User: The target is the minor capsid protein from Bacillaceae.

Target sequence: MDFLDRMMDYIEANVSLYKPMRVGILGDGDSIAIRPTPGTPPDGYLAGGRLRNYPFQILTQHSNAGVAYQTLETITKAIDGLENRAIVSSDGSFVFVKCEVYTTPNFVEVTSQGHHVYTAIYQAELLIEKEV

Starting nanobody, numbered sequentially: QVQLQESGGGLVQPGGSLRLSCAASGSTFRIIIMGWYRQVPGKERELVATISNEGKTIFADSARGRFTISRGNAKNTVYLQMNNLKPEDTAVYYCWSFEASISGDETWGQGTQVTVSS

Co-folded model of the target and the binder:
Amino acid sequence: MDFLDRMMDYIEANVSLYKPMRVGILGDGDSIAIRPTPGTPPDGYLAGGRLRNYPFQILTQHSNAGVAYQTLETITKAIDGLENRAIVSSDGSFVFVKCEVYTTPNFVEVTSQGHHVYTAIYQAELLIEKEV
Amino acid sequence: QVQLQESGGGLVQPGGSLRLSCAASGSTFRIIIMGWYRQVPGKERELVATISNEGKTIFADSARGRFTISRGNAKNTVYLQMNNLKPEDTAVYYCWSFEASISGDETWGQGTQVTVSS
């Protein structure tokens, strides 16, 4: 199920980013990452019938705290409230229903190399096709 | 380091109610979400409900409408009010917390048994 890759494509097309986003973990230096929240099943949580709840997280890391925070705020504004197939699967593995911010940008830490890290958590609702 | 302690589990008849409590201790200032998962032996652990530090909630479909989740005033305690309990709600219920960290650290409680039977 290609939801995170399609969400990343959407963000990169609609938000000016200081670095390309990564799926998984933050890199060294200035970096942006997107990932499922820890423990999330590959297709999210069952929420009724074919509906799945898919929580995911975005992290920003930058030597300038204002840049890390503002980038995450801009991403949040771009994706909070998306609905009605705004994110389109490349292989038909899901239908996008909506996305909402779950926790607004929060400070995480300053790394040993002086980079400021912020995070926000979002929830998406997806319809997942099942084989019979 | 965070530790979670559940309480409030037990035996209840169908249609009954239970309130689960979870207290977090240790380095709790980074916790941004708390909640509850449950597990039946031989099955995957599944979401029941979570609540963020801003009060936003998520429920699994099986819990929506019957269960409510809240945080205590100090925000280090989470409560799950379970109403109209059914035999299929029988499981070990685990408190869960998620920290604002680079690794996205989660912490699990030891679990509390909820049994719904006549």

All structures and outcomes here are computed, and none comes from a binding measurement.

What does the first trial, S52D in the binder's CDR2, do?

Advisor: Predicted binding is reduced. The binder's S52 lies against the target's strand residue Y102 and makes a backbone hydrogen bond to it. The aspartate variant has no reliable pose, perhaps because a charge is costly beside that aromatic ring.

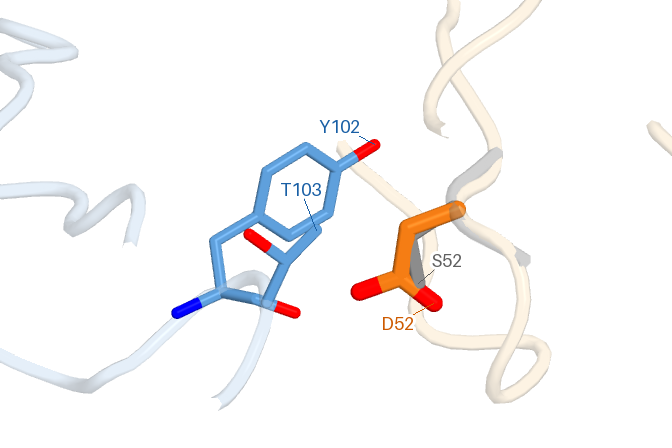
S52D overlaid on the reference pose near target Y102 and T103, with the old side chain gray, the new one orange and target residues blue. These views use one predicted model apiece and draw its polar contacts as dashes; some don't hold up in repeat predictions, and the text doesn't count them.

User: What about I51W in CDR2 together with I102T in CDR3?

Advisor: The pair reduces predicted binding. In the reference, the backbones of binder I51 and I102 hydrogen-bond to target Y102 and R35 respectively, and I102 also rests on target E109 and V117. Threonine offers less nonpolar surface and tryptophan adds bulk, but the variant's pose is uncertain and neither mutation can be singled out.

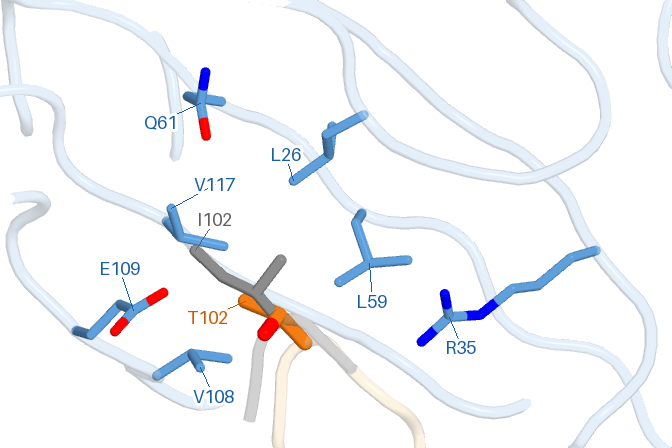
I102T with target L26, R35, E109 and V117.

User: How does G104D in CDR3 fare?

Advisor: Predicted binding is greatly reduced. The binder's G104 only grazes target R35 and P38. Aspartate might seem a natural partner for that arginine, yet no convincing pose emerges. The loop may need glycine's small size or backbone freedom.

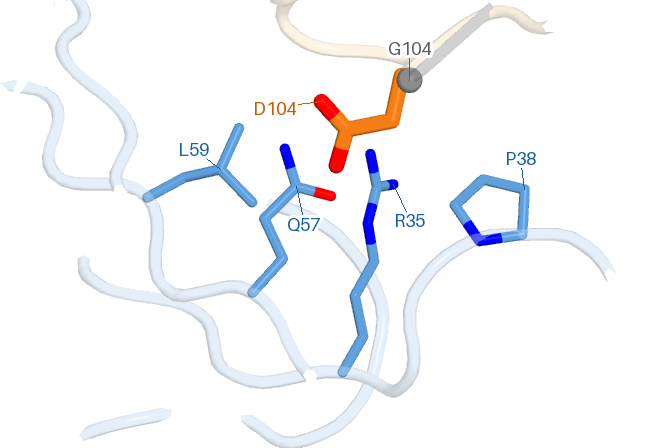
G104D overlaid on the reference pose near target R35 and P38.

User: And I51H combined with F98L in CDR3?

Advisor: Here predicted binding is sharply reduced. The variant changes both the residue whose backbone bonds to target Y102 and the ring that covers target P38 and I121. Without a dependable pose, the new contacts and each mutation's share of the loss are unknown.

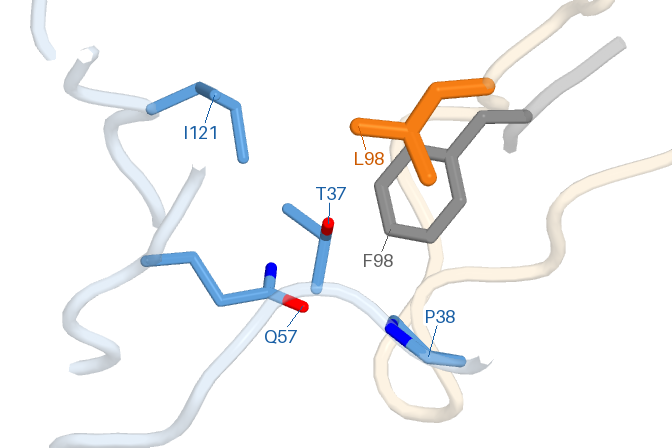
F98L with target T37, P38 and I121.

User: What happens with F98R alone?

Advisor: It reduces predicted binding, and the complex cannot be placed with confidence. The binder's F98 sits on nonpolar target P38 and I121, probably a poor setting for a charged side chain.

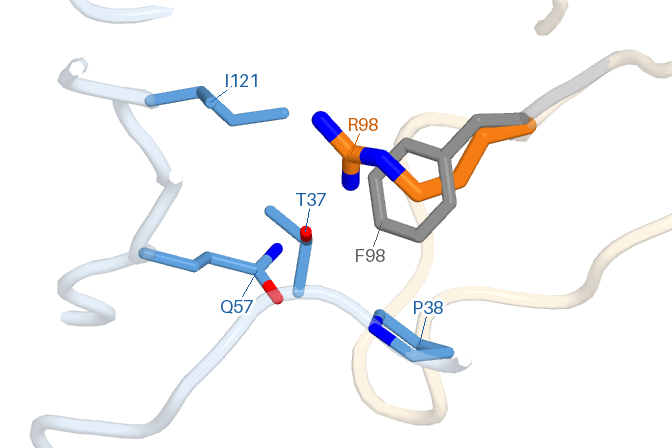
F98R overlaid on the reference pose near target P38 and I121.

User: Next, I58V in CDR2 with S101N in CDR3?

Advisor: Predicted binding is reduced, with no trustworthy pose. Binder I58 leans on target Y102 and Q123, while S101 brushes target R35, L59 and V108. Valine may be too short, or asparagine may fit badly; this trial cannot separate the two.

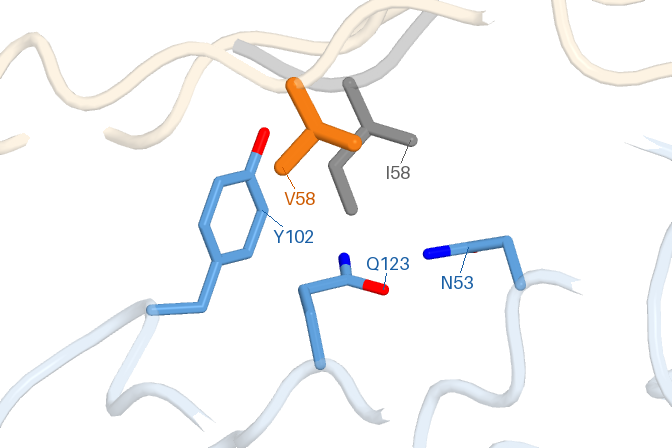
I58V with target Y102 and Q123.

User: What does E106Y in CDR3 do?

Advisor: It improves predicted binding and becomes the reference. The glutamate hardly reaches the target's loop residues P38 and G39, whereas tyrosine lies against both. A flat ring plausibly suits proline and the exposed backbone of glycine. Elsewhere, binder I32 now meets target T103, binder E46 meets target L46, and binder L47 forms a backbone-to-backbone hydrogen bond with that same L46.

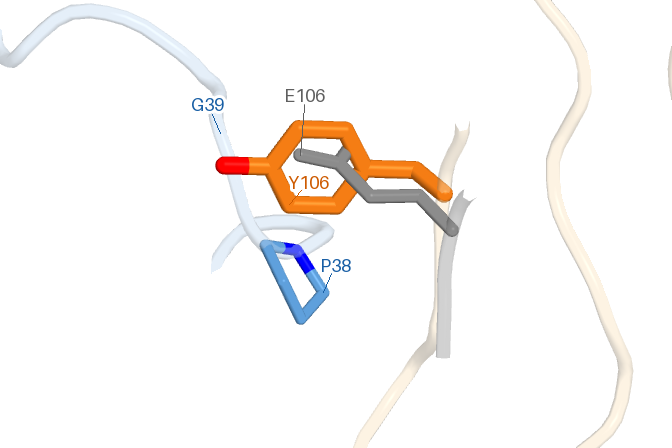
E106Y with target P38 and G39.

User: How about G104A on this reference?

Advisor: Predicted binding is reduced. The binder's glycine skims target R35, P38 and Q57, and alanine presses on P38. Closer contact brings no benefit, which suggests, as aspartate did, that a side chain here disturbs the loop's fit.

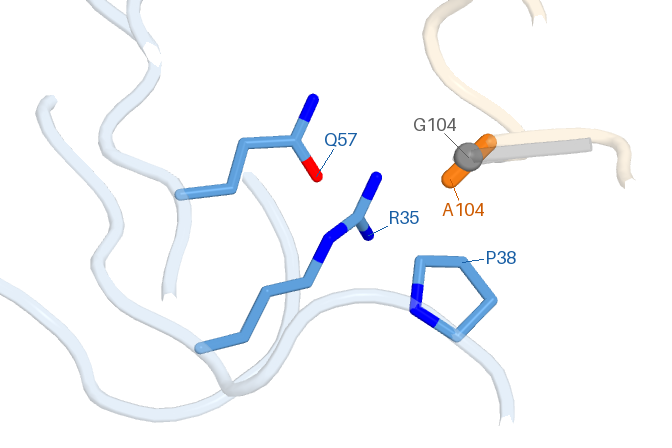
G104A with target R35, P38 and Q57.

User: And A100L, also in CDR3?

Advisor: With leucine, predicted binding is improved, and the mutation is kept. The binder's alanine only just reaches target F107, V108 and T119. Leucine settles against target N106 and V108, probably filling space over this strand with nonpolar surface.

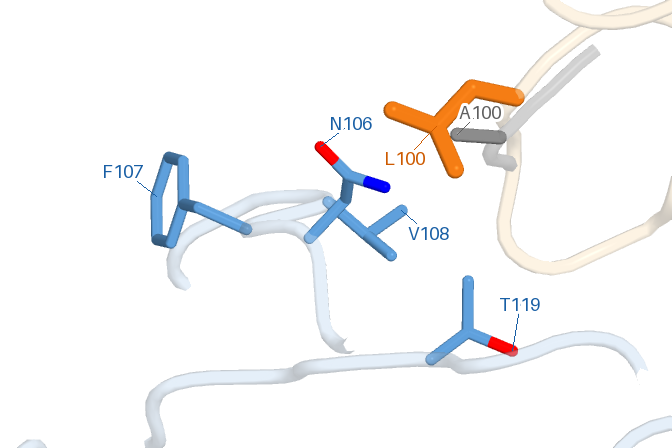
A100L with target N106, F107, V108 and T119.

User: What does G104A do with L100 in place?

Advisor: This time predicted binding is greatly reduced. Alanine again replaces glycine's faint contact with target R35 and P38 by firmer contact with P38. The contacts do not explain why the loss is larger.

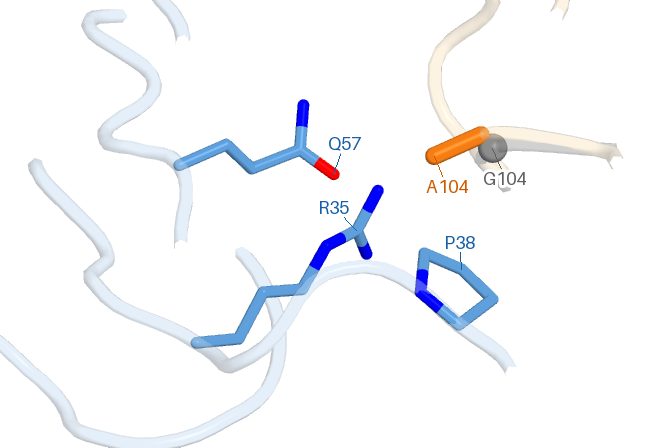
G104A with target R35, P38 and Q57.

User: What about I58L together with F98L?

Advisor: Together they improve predicted binding, and both are carried forward. Binder L58 keeps isoleucine's partners, target Y102 and Q123. Where F98 covers target T37, P38 and I121, L98 retains only T37, and binder E54 stops packing against target T104. These contacts do not account for the gain, and neither mutation can take the credit alone. F98L, earlier part of a losing pair, is at least tolerated in this setting.

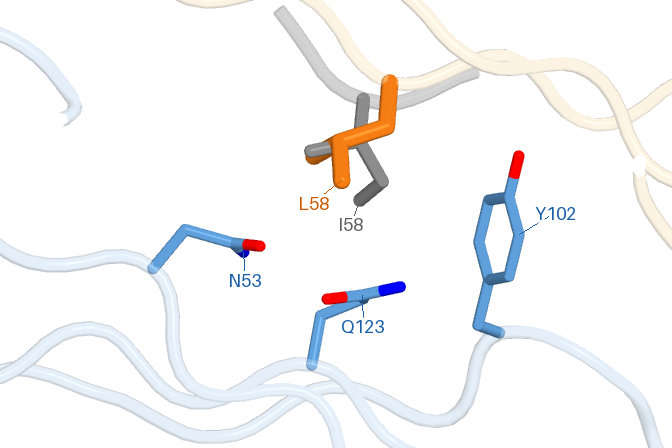
I58L with target Y102 and Q123.

User: How do T57P in CDR2 and S101T in CDR3 fare?

Advisor: Predicted binding is improved, so this variant is the new reference. Before and after, binder position 57 has only marginal contact with target Y102, as does position 101 with target R35 and V108. However, binder L100 now also rests on target T119. Proline and branched threonine both restrict the backbone, so the loops may be better shaped, though their contributions cannot be separated.

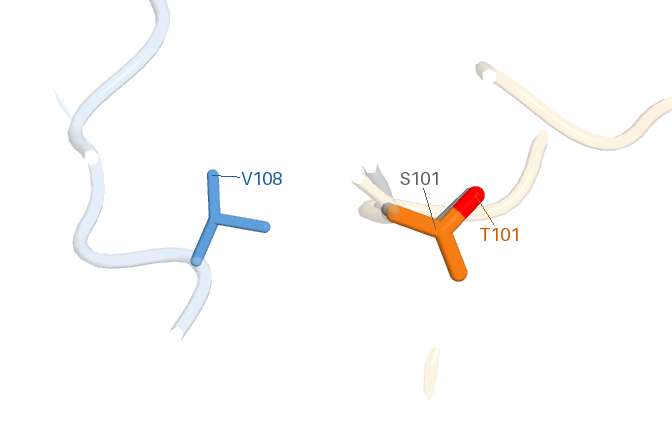
S101T with target V108.

User: And R30E in CDR1 with T50I in CDR2?

Advisor: That combination reduces predicted binding. Binder R30 hydrogen-bonds to the backbone of target V108, while E30 finds no lasting partner. I50 keeps the backbone bond to target Y102, but trades threonine's additional hydrogen bonding for nonpolar contact.

Other contacts shift too. Binder I32 gains target N106 and I121, binder Y37 moves from target Y45 to P41, and binder E44 loses target L46 and its salt bridge to target R52. The lost polar interactions may outweigh the new packing, but either mutation could be responsible.

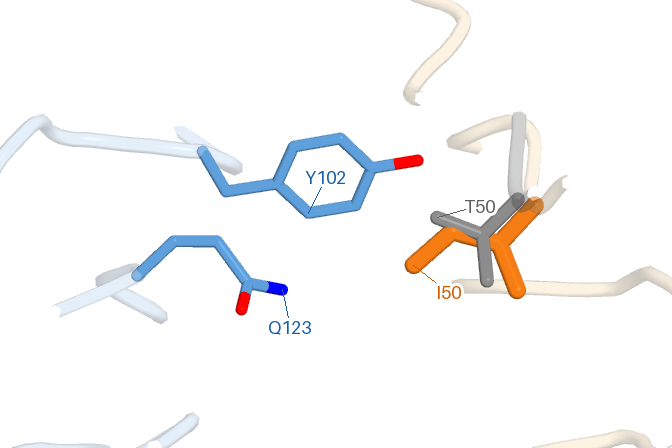
T50I with target Y102 and Q123.

User: What does L58Q do?

Advisor: Predicted binding is reduced. Glutamine keeps the binder's contact with target Y102 and Q123 and even hydrogen-bonds to Q123, but binder L100 loses target T119. The new bond may not repay the cost of drawing an amide out of water where leucine used to sit.

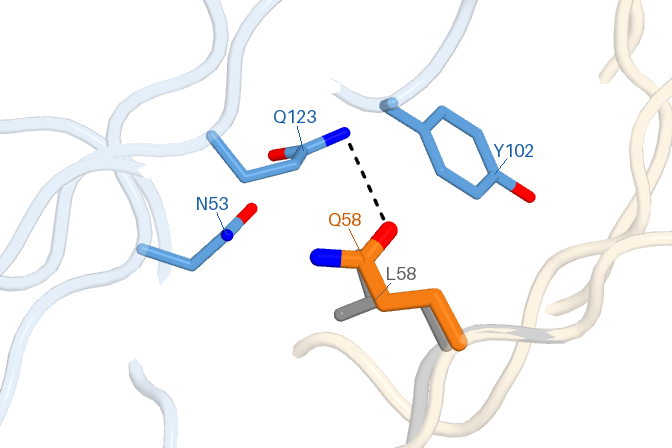
L58Q with target Y102 and Q123.

User: How about I102F?

Advisor: The swap reduces predicted binding. Phenylalanine preserves the binder's backbone bond to target R35 and its packing against target E109 and V117, and also reaches target L26. Nothing in these contacts explains the loss, though the rigid ring may fit less comfortably than isoleucine.

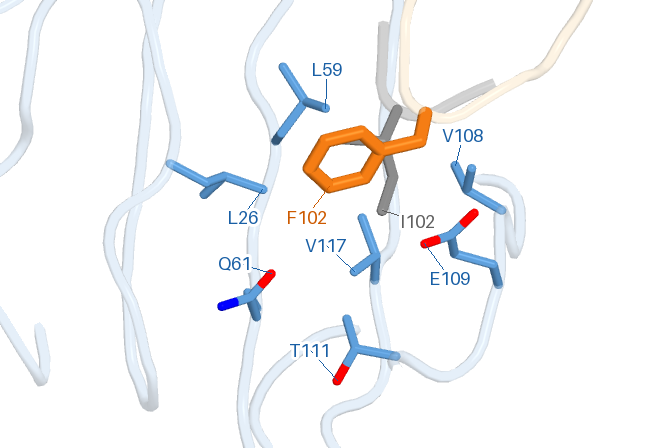
I102F with target L26, E109 and V117.

User: And I51S with Y106R?

Advisor: Predicted binding is strongly reduced. Binder S51 retains the backbone bond to target Y102. Binder R106 still lies on target P38 and G39 and adds a hydrogen bond to the backbone of P38. Arginine may be a poor substitute for the ring, or serine may weaken CDR2's internal support, but the trial isolates neither.

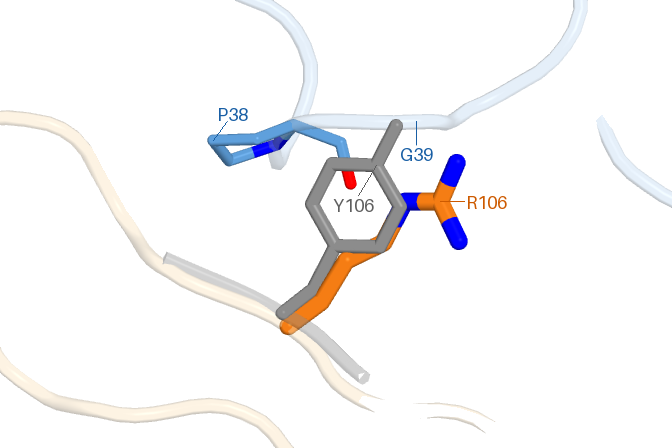
Y106R with target P38 and G39.

User: Which design is best overall?

Advisor: It is the reference carrying T57P, I58L, F98L, A100L, S101T and E106Y. Its predicted binding is greatly improved over the start, and its interface is modelled with confidence.

Final sequence: QVQLQESGGGLVQPGGSLRLSCAASGSTFRIIIMGWYRQVPGKERELVATISNEGKPLFADSARGRFTISRGNAKNTVYLQMNNLKPEDTAVYYCWSLELTISGDYTWGQGTQVTVSS

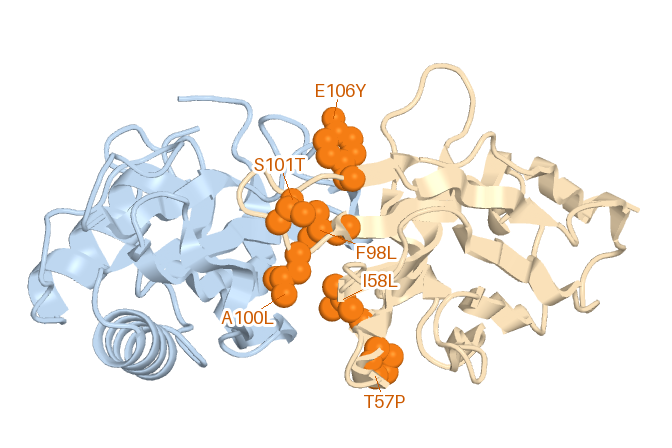
The final complex, with the target pale blue, the binder pale orange and side chains that differ from the start as orange spheres.

User: What does this target want from a binder?

Advisor: The predictions favor a CDR2 that grips target Y102, with backbone hydrogen bonds from binder positions 50 to 52 and 56, small polar side chains at 50 and 52, and leucine at 58. Binder I32 and I33 cover target T103, R30 bonds to the backbone of target V108, and framework residues E44, E46 and L47 hold target L46, with E44 also pairing with target R52.

In CDR3, they favor tyrosine at 106 over target P38 and G39, leucine at 100 against target N106, V108 and T119, and isoleucine at 102 against target E109 and V117. Position 98 suits a nonpolar side chain, and 104 is best left as glycine. P57 and T101 are supported only as a pair.

The predictions argue against aspartate at binder position 52, arginine at 98, glutamine at 58 and phenylalanine at 102. Every variant that replaces I51 also loses, although always alongside another mutation. An extra contact or hydrogen bond is not enough by itself to improve predicted binding.